A small zinc finger poses an awkward chemical problem: a binder must displace water from exposed strands, loops and a short helix, where nonpolar side chains lie among charges of both signs. The target here is a bacterial YgiT-type zinc finger. Nothing is measured in a lab; every structure and every effect is a computed prediction.

Target sequence: MLVDQLDEIVCDACSYPQARIRLMTRTYGRGEDLLVVENVPVISCPHCGTSYLTAETMRKLDYIKQERKALTVTRPVKVAAFS

Starting minibinder, 94 residues: GGDDDSFNGLWLKVALKRKGKKKDYIMLIEARLPDDPSEKEMEKAIKTLAKAAKRLKKGKKVKVTANVDTNADVSENTKKLLKKGLKKLEKALN

Backbone model:
């Protein structure tokens, strides 16, 4: 997704012209298969309250998941078990 | 921040994809609930998702899927109620 200088977008749900783009961290999978994706753009509309990801963002997330060995770095993660 | 992780807590997620097109996403709508939500909170979240999904669907031929996504310790009764409400959402929009 191309983000312009104003970080504003028309809400696809209600057409409000000043929905916001927020960059968020998302995690997928568990344990040794855990994938962390940073800076995922999420659109948030203050008028109707809708929070959503666009098709372009969903396609990029799928591409990252498919090509994770080429597109990710590995970092150690502290893991604690509750028990 | 760092206070908004997508897998922390109890999430309701509604995905819209064009029918018959595996890679043609329209979007994903999300709502977060407390880990022990009241029935009112559950109803409000599902209603909000249904309203947004209906607006975004608006005449398009889409497949709507709705799921509970959580890494929290949520009671089985709560999961059952949410899954039932989300299945009704899917039926109404498909």
């Amino acid at each position: 997704m191309l983000v312009d200088q104003l970080d504003e977008i028309v809400c696809d749900a209600c057409s409000y012209p000043q929905a916001r783009i927020r960059l968020m961290t998302r995690t997928y999978g568990r344990g040794e298969d855990l994938l962390v994706v940073e800076n995922v753009p999420v659109i948030s509309c203050p008028h109707c309250g809708t929070s959503y990801l666009t098709a372009e963002t969903m396609r990029k997330l799928d591409y990252i998941k498919q090509e994770r060995k080429a597109l990710t770095v590995t970092r150690p993660v502290k893991v604690a078990a509750f028990s | 921040g760092g206070d908004d992780d997508s897998f922390n807590g109890l999430w309701l997620k509604v995905a819209l994809k064009r029918k018959g097109k595996k890679k043609d996403y329209i979007m994903l709508i999300e709502a977060r609930l407390p880990d022990d939500p009241s029935e009112k909170e559950m109803e409000k979240a599902i209603k909000t998702l249904a309203k947004a999904a209906k607006r975004l669907k608006k005449g398009k031929k889409v497949k709507v899927t709705a799921n509970v996504d959580t890494n929290a310790d949520v009671s089985e009764n709560t999961k059952k109620l949410l899954k039932k409400g989300l299945k009704k959402l899917e039926k109404a929009l498909n």

The binder's second strand pairs with the target through backbone hydrogen bonds, joining binder I26, L28 and E30 to target A55, L53 and S51. Its first helix rests against target loop residues D12 and A13. Each mutant is compared with the parent sequence, the best design so far.

## Mutant 1: R55K and S75D

Binder R55, in the first helix, lies against target A13, while loop residue S75 has no lasting target contact. The mutant is predicted to bind about as tightly as the parent sequence and is not kept. The lysine hydrogen-bonds to target S15, perhaps trading one modest contact for another, and the aspartate finds no steady partner.

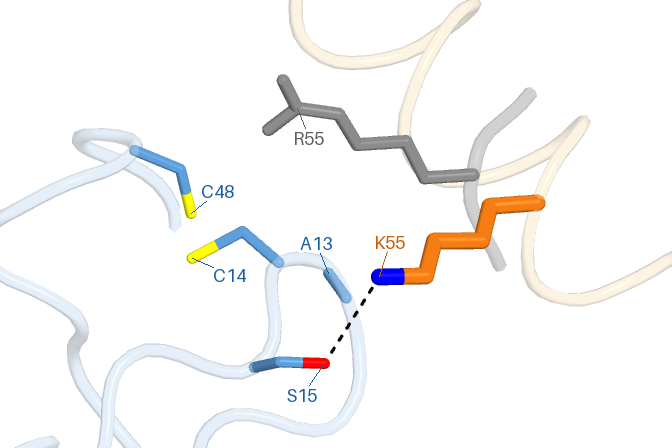
R55K with target A13, C14, S15 and C48, showing the old side chain in gray, the new in orange and target residues in blue. Throughout, dashed lines are the polar contacts of just the one model drawn; some don't hold up in repeat predictions, and the text doesn't count them.

## Mutant 2: R55V

Valine replaces the same arginine beside target A13. Predicted binding is weaker, so the parent sequence stands. The complex cannot be placed reliably, but a short, uncharged side chain may fail to reach the target loop, and valine's branching generally suits helices poorly.

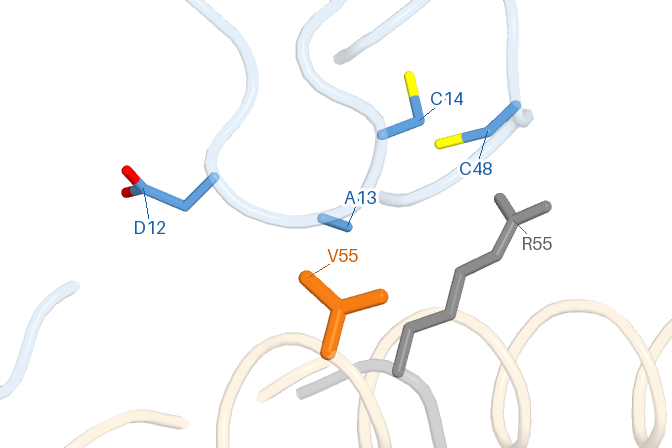
R55V with target D12, A13, C14 and C48.

## Mutant 3: K23M and M27R

Binder loop residue K23 has no steady partner, whereas M27, on the second strand, touches target D12, Y52 and T54. Predicted binding is essentially unchanged, and neither substitution is kept. The methionine at 23 stays unengaged, and the arginine forms a salt bridge with target D12 while still touching Y52. The pose shifts: binder E30 gains a hydrogen bond to target S51, and binder I26 loses its backbone bond to target A55. Gains and losses may cancel.

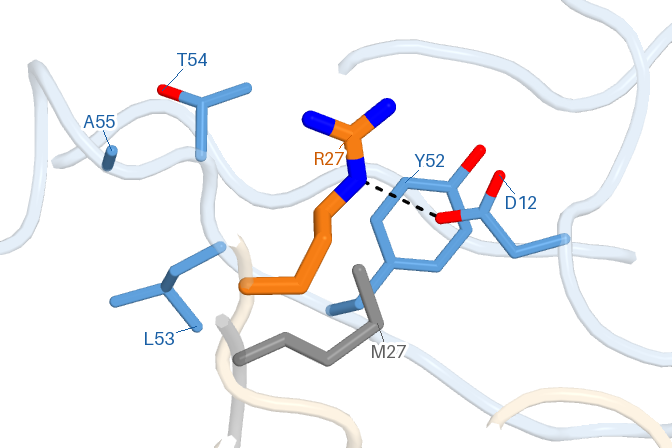
M27R with target D12, Y52, L53, T54 and A55.

## Mutant 4: L28V and A52Q

Binder L28 pairs with the backbone of target L53 and rests against L53 and M58; helix residue A52 grazes target T50. This mutant is predicted to bind as well as the parent sequence, which stays. Valine retains the backbone bond and target M58 but loses the packing against L53. Glutamine lies along target T50 and hydrogen-bonds to the G49 backbone. Either the substitutions offset each other or both matter little.

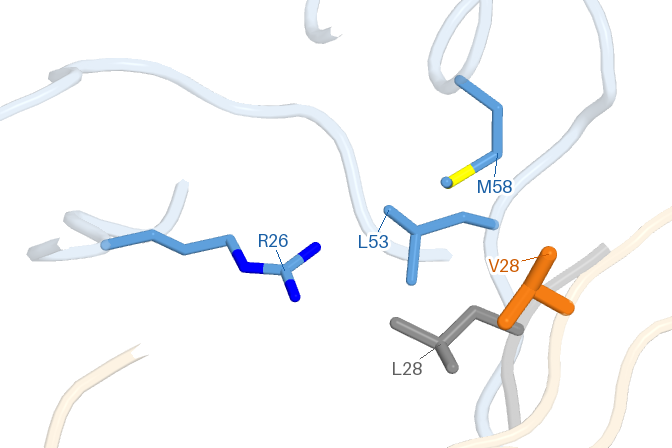
L28V with target R26, L53 and M58.

## Mutant 5: R55K

The arginine touching target A13 becomes lysine, this time alone. Predicted binding holds level, and arginine stays. The pose is too uncertain to assign contacts, though the contrast with valine suggests that a long, positive side chain suits this position.

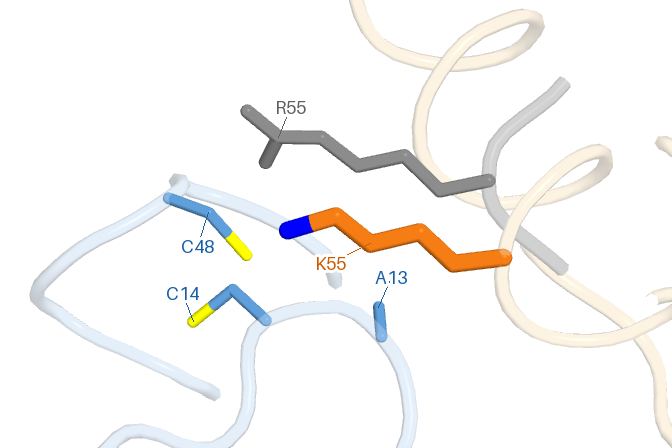
R55K with target A13, C14 and C48.

## Mutant 6: A15L

Binder A15 sits on the first strand and makes no lasting target contact. With leucine there, the binder is predicted to bind far more tightly, and this becomes the parent sequence. The leucine itself only brushes target M58. Elsewhere, binder K23 gains a salt bridge with target D62, and binder R55 hydrogen-bonds to the target A13 backbone and touches C14. So light a direct contact hardly explains the gain; the larger side chain may fill space beside the pairing strand and settle the whole interface.

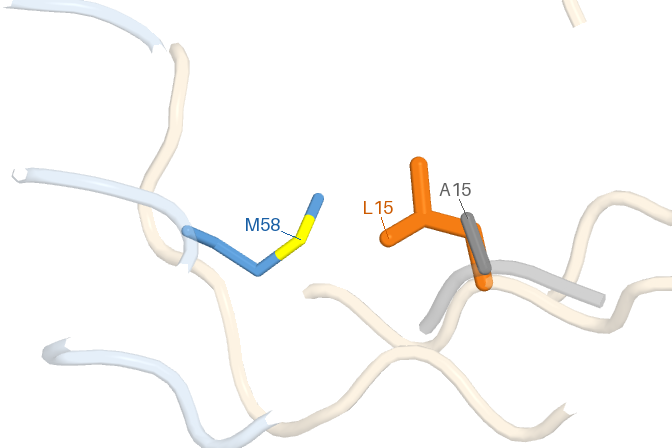
A15L with target M58.

## Mutant 7: Y25D

Binder Y25, in the loop before the second strand, now lies across target helix residues A55, M58, R59 and D62 and hydrogen-bonds to D62. The aspartate mutant is predicted to bind far more weakly and is dropped. No dependable pose emerges. Aspartate probably sacrifices the ring's broad coverage while bringing a negative charge near target D62.

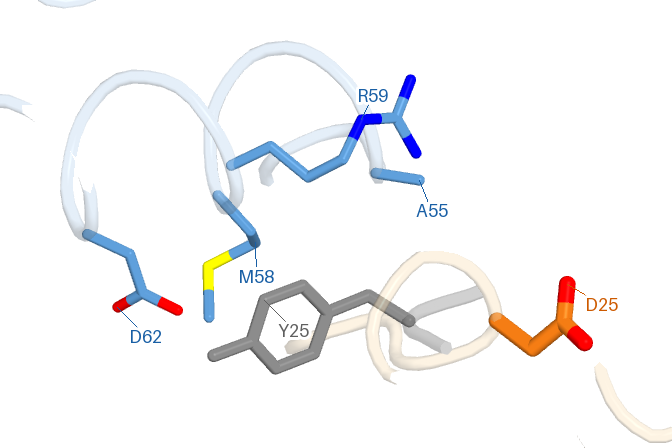
Y25D laid onto the parent's pose, with target A55, M58, R59 and D62.

## Mutant 8: Y25S

Serine replaces the same tyrosine on the target helix. Predicted binding is much weaker, and tyrosine stays. The pose is again uncertain. Since serine is neutral, repulsion cannot explain both results; the likelier common cause is loss of the ring, which covers the helix and carries a hydroxyl out to target D62.

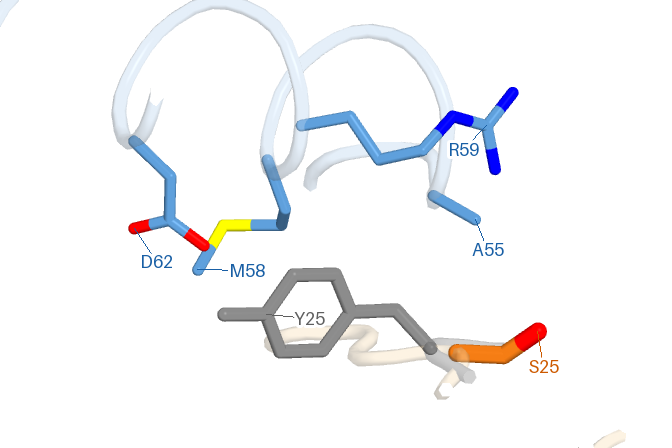
Y25S with target A55, M58, R59 and D62.

## Mutant 9: S6D and L56I

Binder loop residue S6 skims target T27, and helix residue L56 contacts target D12 and A13. The double mutant is predicted to bind more tightly and becomes the parent sequence. Aspartate now rests against target R26, isoleucine touches only target A13, and binder R55 loses its hydrogen bond to the A13 backbone. An acid near target R26 may be electrostatically favorable, although no salt bridge appears and neither substitution can be credited alone.

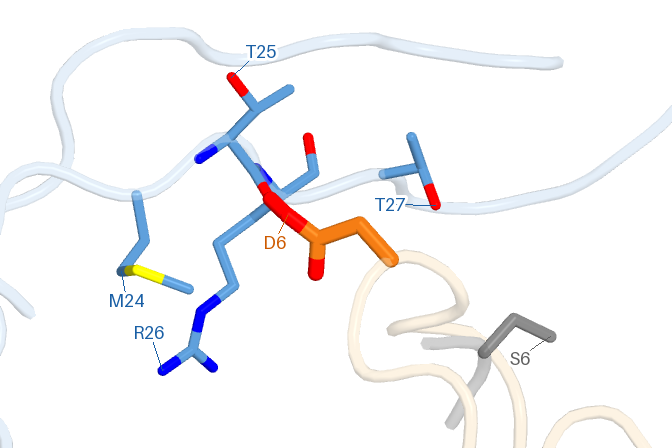
S6D, with the old binder laid onto the new pose beside target M24, T25, R26 and T27.

## Mutant 10: I26R

Binder I26 opens the second strand and meets the target through a backbone hydrogen bond to A55. The mutant is predicted to bind more weakly and is set aside. Arginine keeps that bond, forms a salt bridge with target D62, and both touches target M58 and hydrogen-bonds to its backbone. However, binder K23 loses its own bridge to D62, and binder Y25 loses target M58 and R59. The arginine seems to compete for a surface its neighbors already serve.

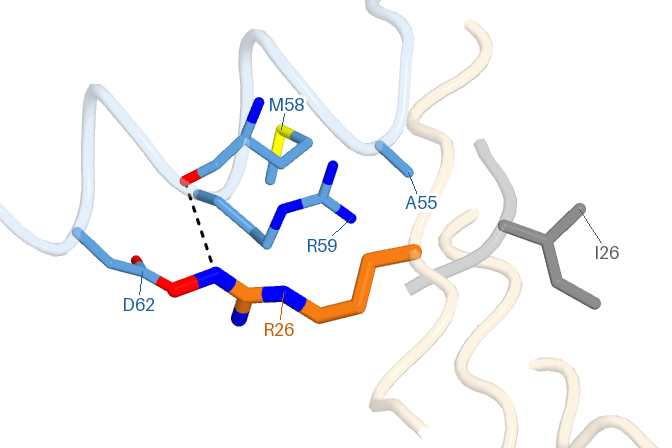
I26R with target A55, M58, R59 and D62.

## Mutant 11: L28Q

Glutamine replaces the strand leucine that contacts target L53 and M58. Predicted binding is about the same, so leucine remains. Glutamine preserves the backbone bond and the M58 contact, while binder E30 takes up packing against target L53. A flexible polar side chain can apparently fit here.

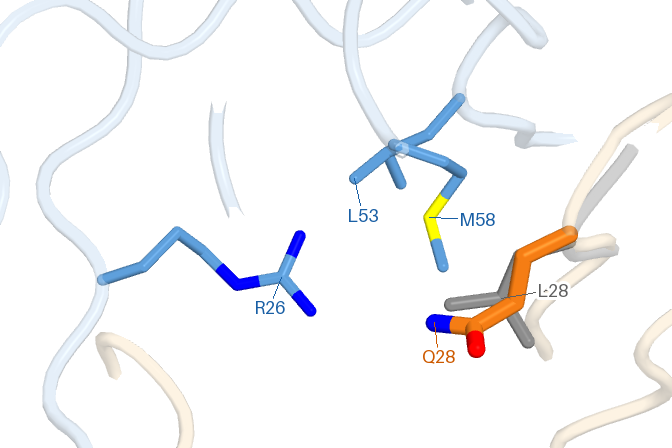
L28Q with target R26, L53 and M58.

## Mutant 12: L28I

The same leucine, against target L53 and M58, becomes its isomer. This mutant is predicted to bind far more weakly and is discarded. Isoleucine keeps the backbone bond and M58 but loses the L53 packing; binder K23 also loses its bridge to target D62, and binder Y25 leaves target R59. Glutamine gives up the same L53 packing harmlessly, so those more distant losses may matter more. Branching near the backbone is an incomplete explanation, since valine is tolerated alongside A52Q in an earlier parent.

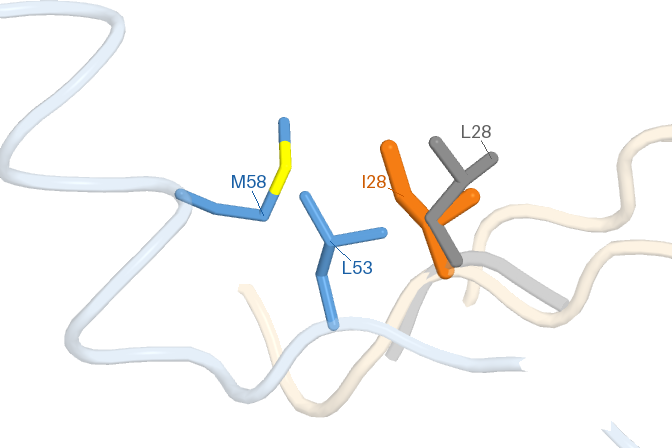
L28I with target L53 and M58.

## Mutant 13: K23R and R55K

Binder K23 lies against target D62 in a salt bridge, and binder R55 touches target A13. Although both charges are conserved, predicted binding is far weaker, and the parent sequence stands. The new arginine only grazes target R59. The new lysine touches target A13 and hydrogen-bonds to S15, while binder A52 replaces I56 against A13. The lost salt bridge is the likelier cause, because R55K alone is neutral, albeit in an earlier parent.

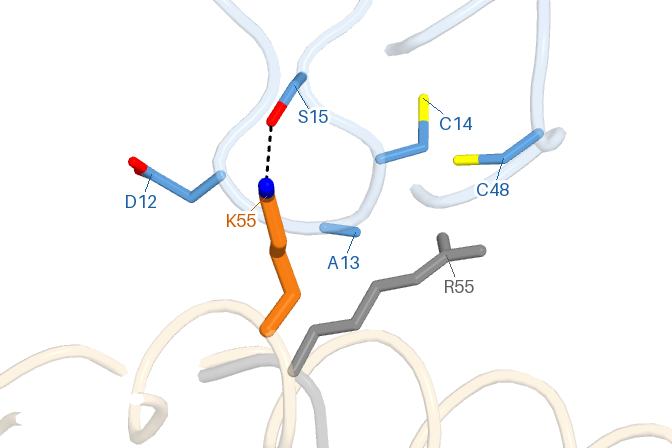
R55K with target D12, A13, C14, S15 and C48.

## Mutant 14: I26E and R55K

Binder I26 pairs with the target A55 backbone, and binder R55 sits against target A13. The mutant is predicted to bind much more weakly and is not kept. Its placement is unreliable, so contacts offer no explanation. Glutamate might be repelled by target D62, which arginine can reach from this position, but its effect is not isolated.

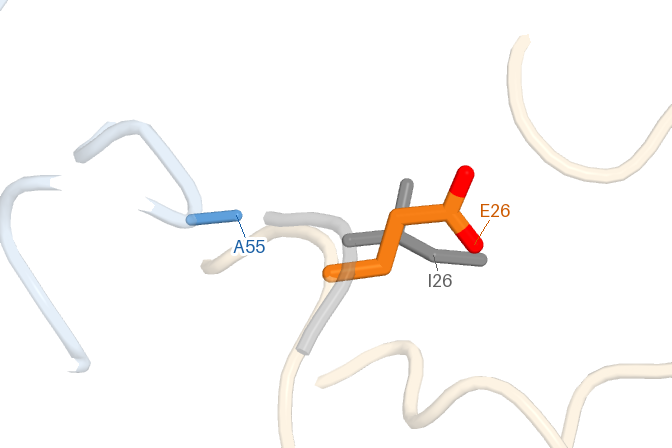
I26E laid onto the parent's pose, with target A55.

## Mutant 15: Y25D

Aspartate is tried in the current parent sequence, where binder Y25 still covers target A55, M58, R59 and D62. Predicted binding is again far weaker, and tyrosine is retained. No trustworthy pose results, but the repeat suggests that S6D and L56I do not relieve the dependence on this ring.

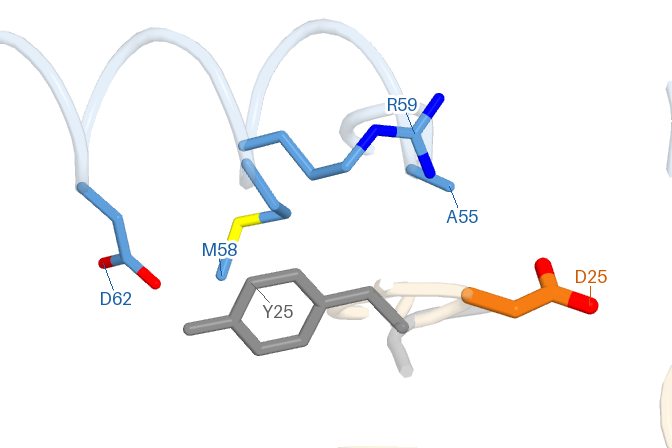
Y25D overlaid on the parent's pose, with target A55, M58, R59 and D62.

## Mutant 16: M27L and L28Y

On the pairing strand, binder M27 contacts target D12 and Y52, and binder L28 contacts target L53 and M58. The mutant is predicted to bind far more weakly, and both substitutions are dropped. The complex has no well-defined arrangement. A bulky tyrosine might obstruct strand pairing, or leucine might lack methionine's reach; the two effects cannot be separated.

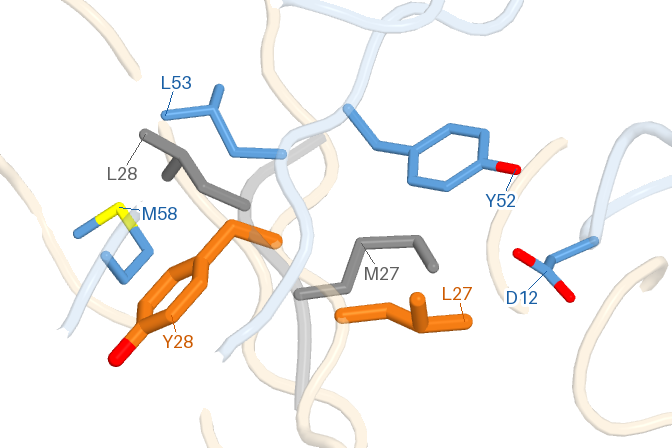
M27L and L28Y with target D12, Y52, L53 and M58.

## Mutant 17: D3H

Binder D3, in the N-terminal loop, has no persistent target contact. Predicted binding is unchanged, and so is the parent sequence. Histidine brushes target T25, R26 and T27, and binder D5 comes to rest on target T25. Such light contacts from a probably mobile tail seem to add little.

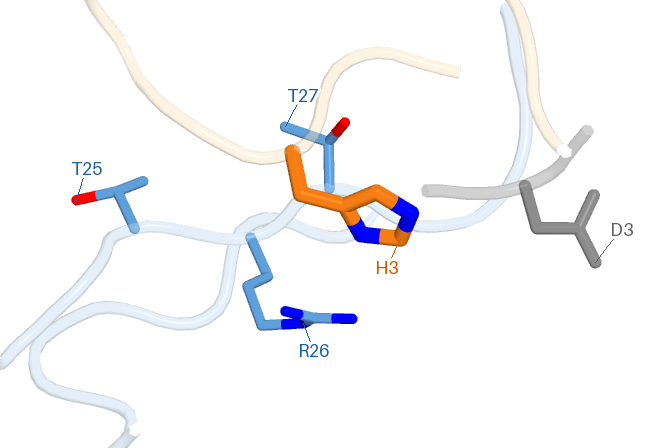
D3H, with the old binder laid onto the new pose beside target T25, R26 and T27.

## Mutant 18: A31K

Binder A31 lies just beyond the paired stretch of the second strand, without a steady target contact. The lysine mutant is predicted to bind far more tightly and becomes the parent sequence. Lysine hydrogen-bonds to the backbone of target C48, and the pose shifts. Binder M27 moves from target D12 to L53, binder I29 meets target Y52, and binder A52 meets target D12, while binder R55 and I56 leave target A13. The long side chain may fasten this end of the strand and favor closer packing along it.

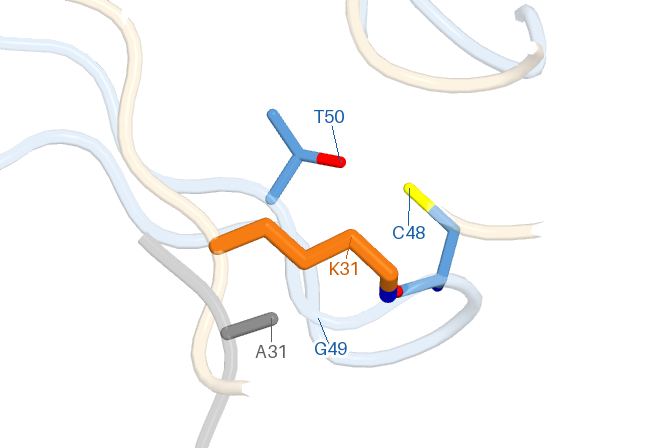
A31K with target C48, G49 and T50.

## The final design

Mutant 18 is the best overall. It carries S6D, A15L, A31K and L56I, has a confidently modelled interface, and is predicted to bind far more tightly than the start.

Final sequence: GGDDDDFNGLWLKVLLKRKGKKKDYIMLIEKRLPDDPSEKEMEKAIKTLAKAAKRIKKGKKVKVTANVDTNADVSENTKKLLKKGLKKLEKALN

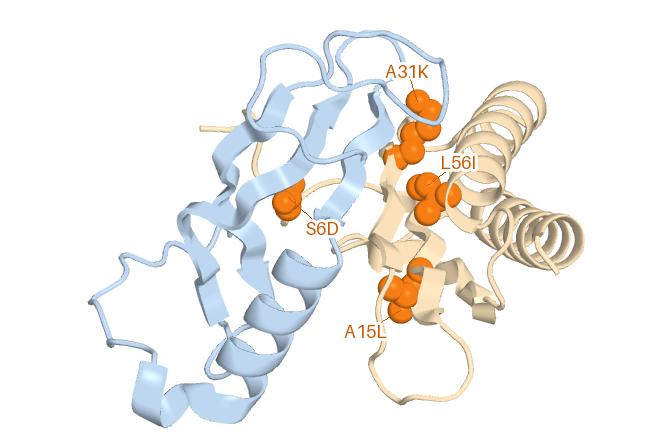
The final complex, with the target pale blue, the binder pale orange and side chains that differ from the start as orange spheres.

## What this target wants

The predictions favor a strand whose backbone, at binder positions 26, 28 and 30, pairs with target A55, L53 and S51. Along it, nonpolar binder M27 and I29 cover target Y52, binder E30 forms a salt bridge with target R26, and a lysine at 31 reaches the target C48 backbone.

Against the target helix, they favor tyrosine at binder position 25, lysine at 23 for target D62, and leucines at 15 and 28 near target M58. Beside the target loop from D12 to S15, binder position 55 does better with a long, positive side chain than with valine. Aspartate at 6 and isoleucine at 56 are favored as a pair.

The predictions argue against small polar residues at binder position 25, arginine at 26 and isoleucine at 28, although glutamine at 28 is tolerated. K23R, I26E, M27L and L28Y are suspect, but appear only in double mutants. Added contacts are not expected to help when they displace those that binder K23 and Y25 already make.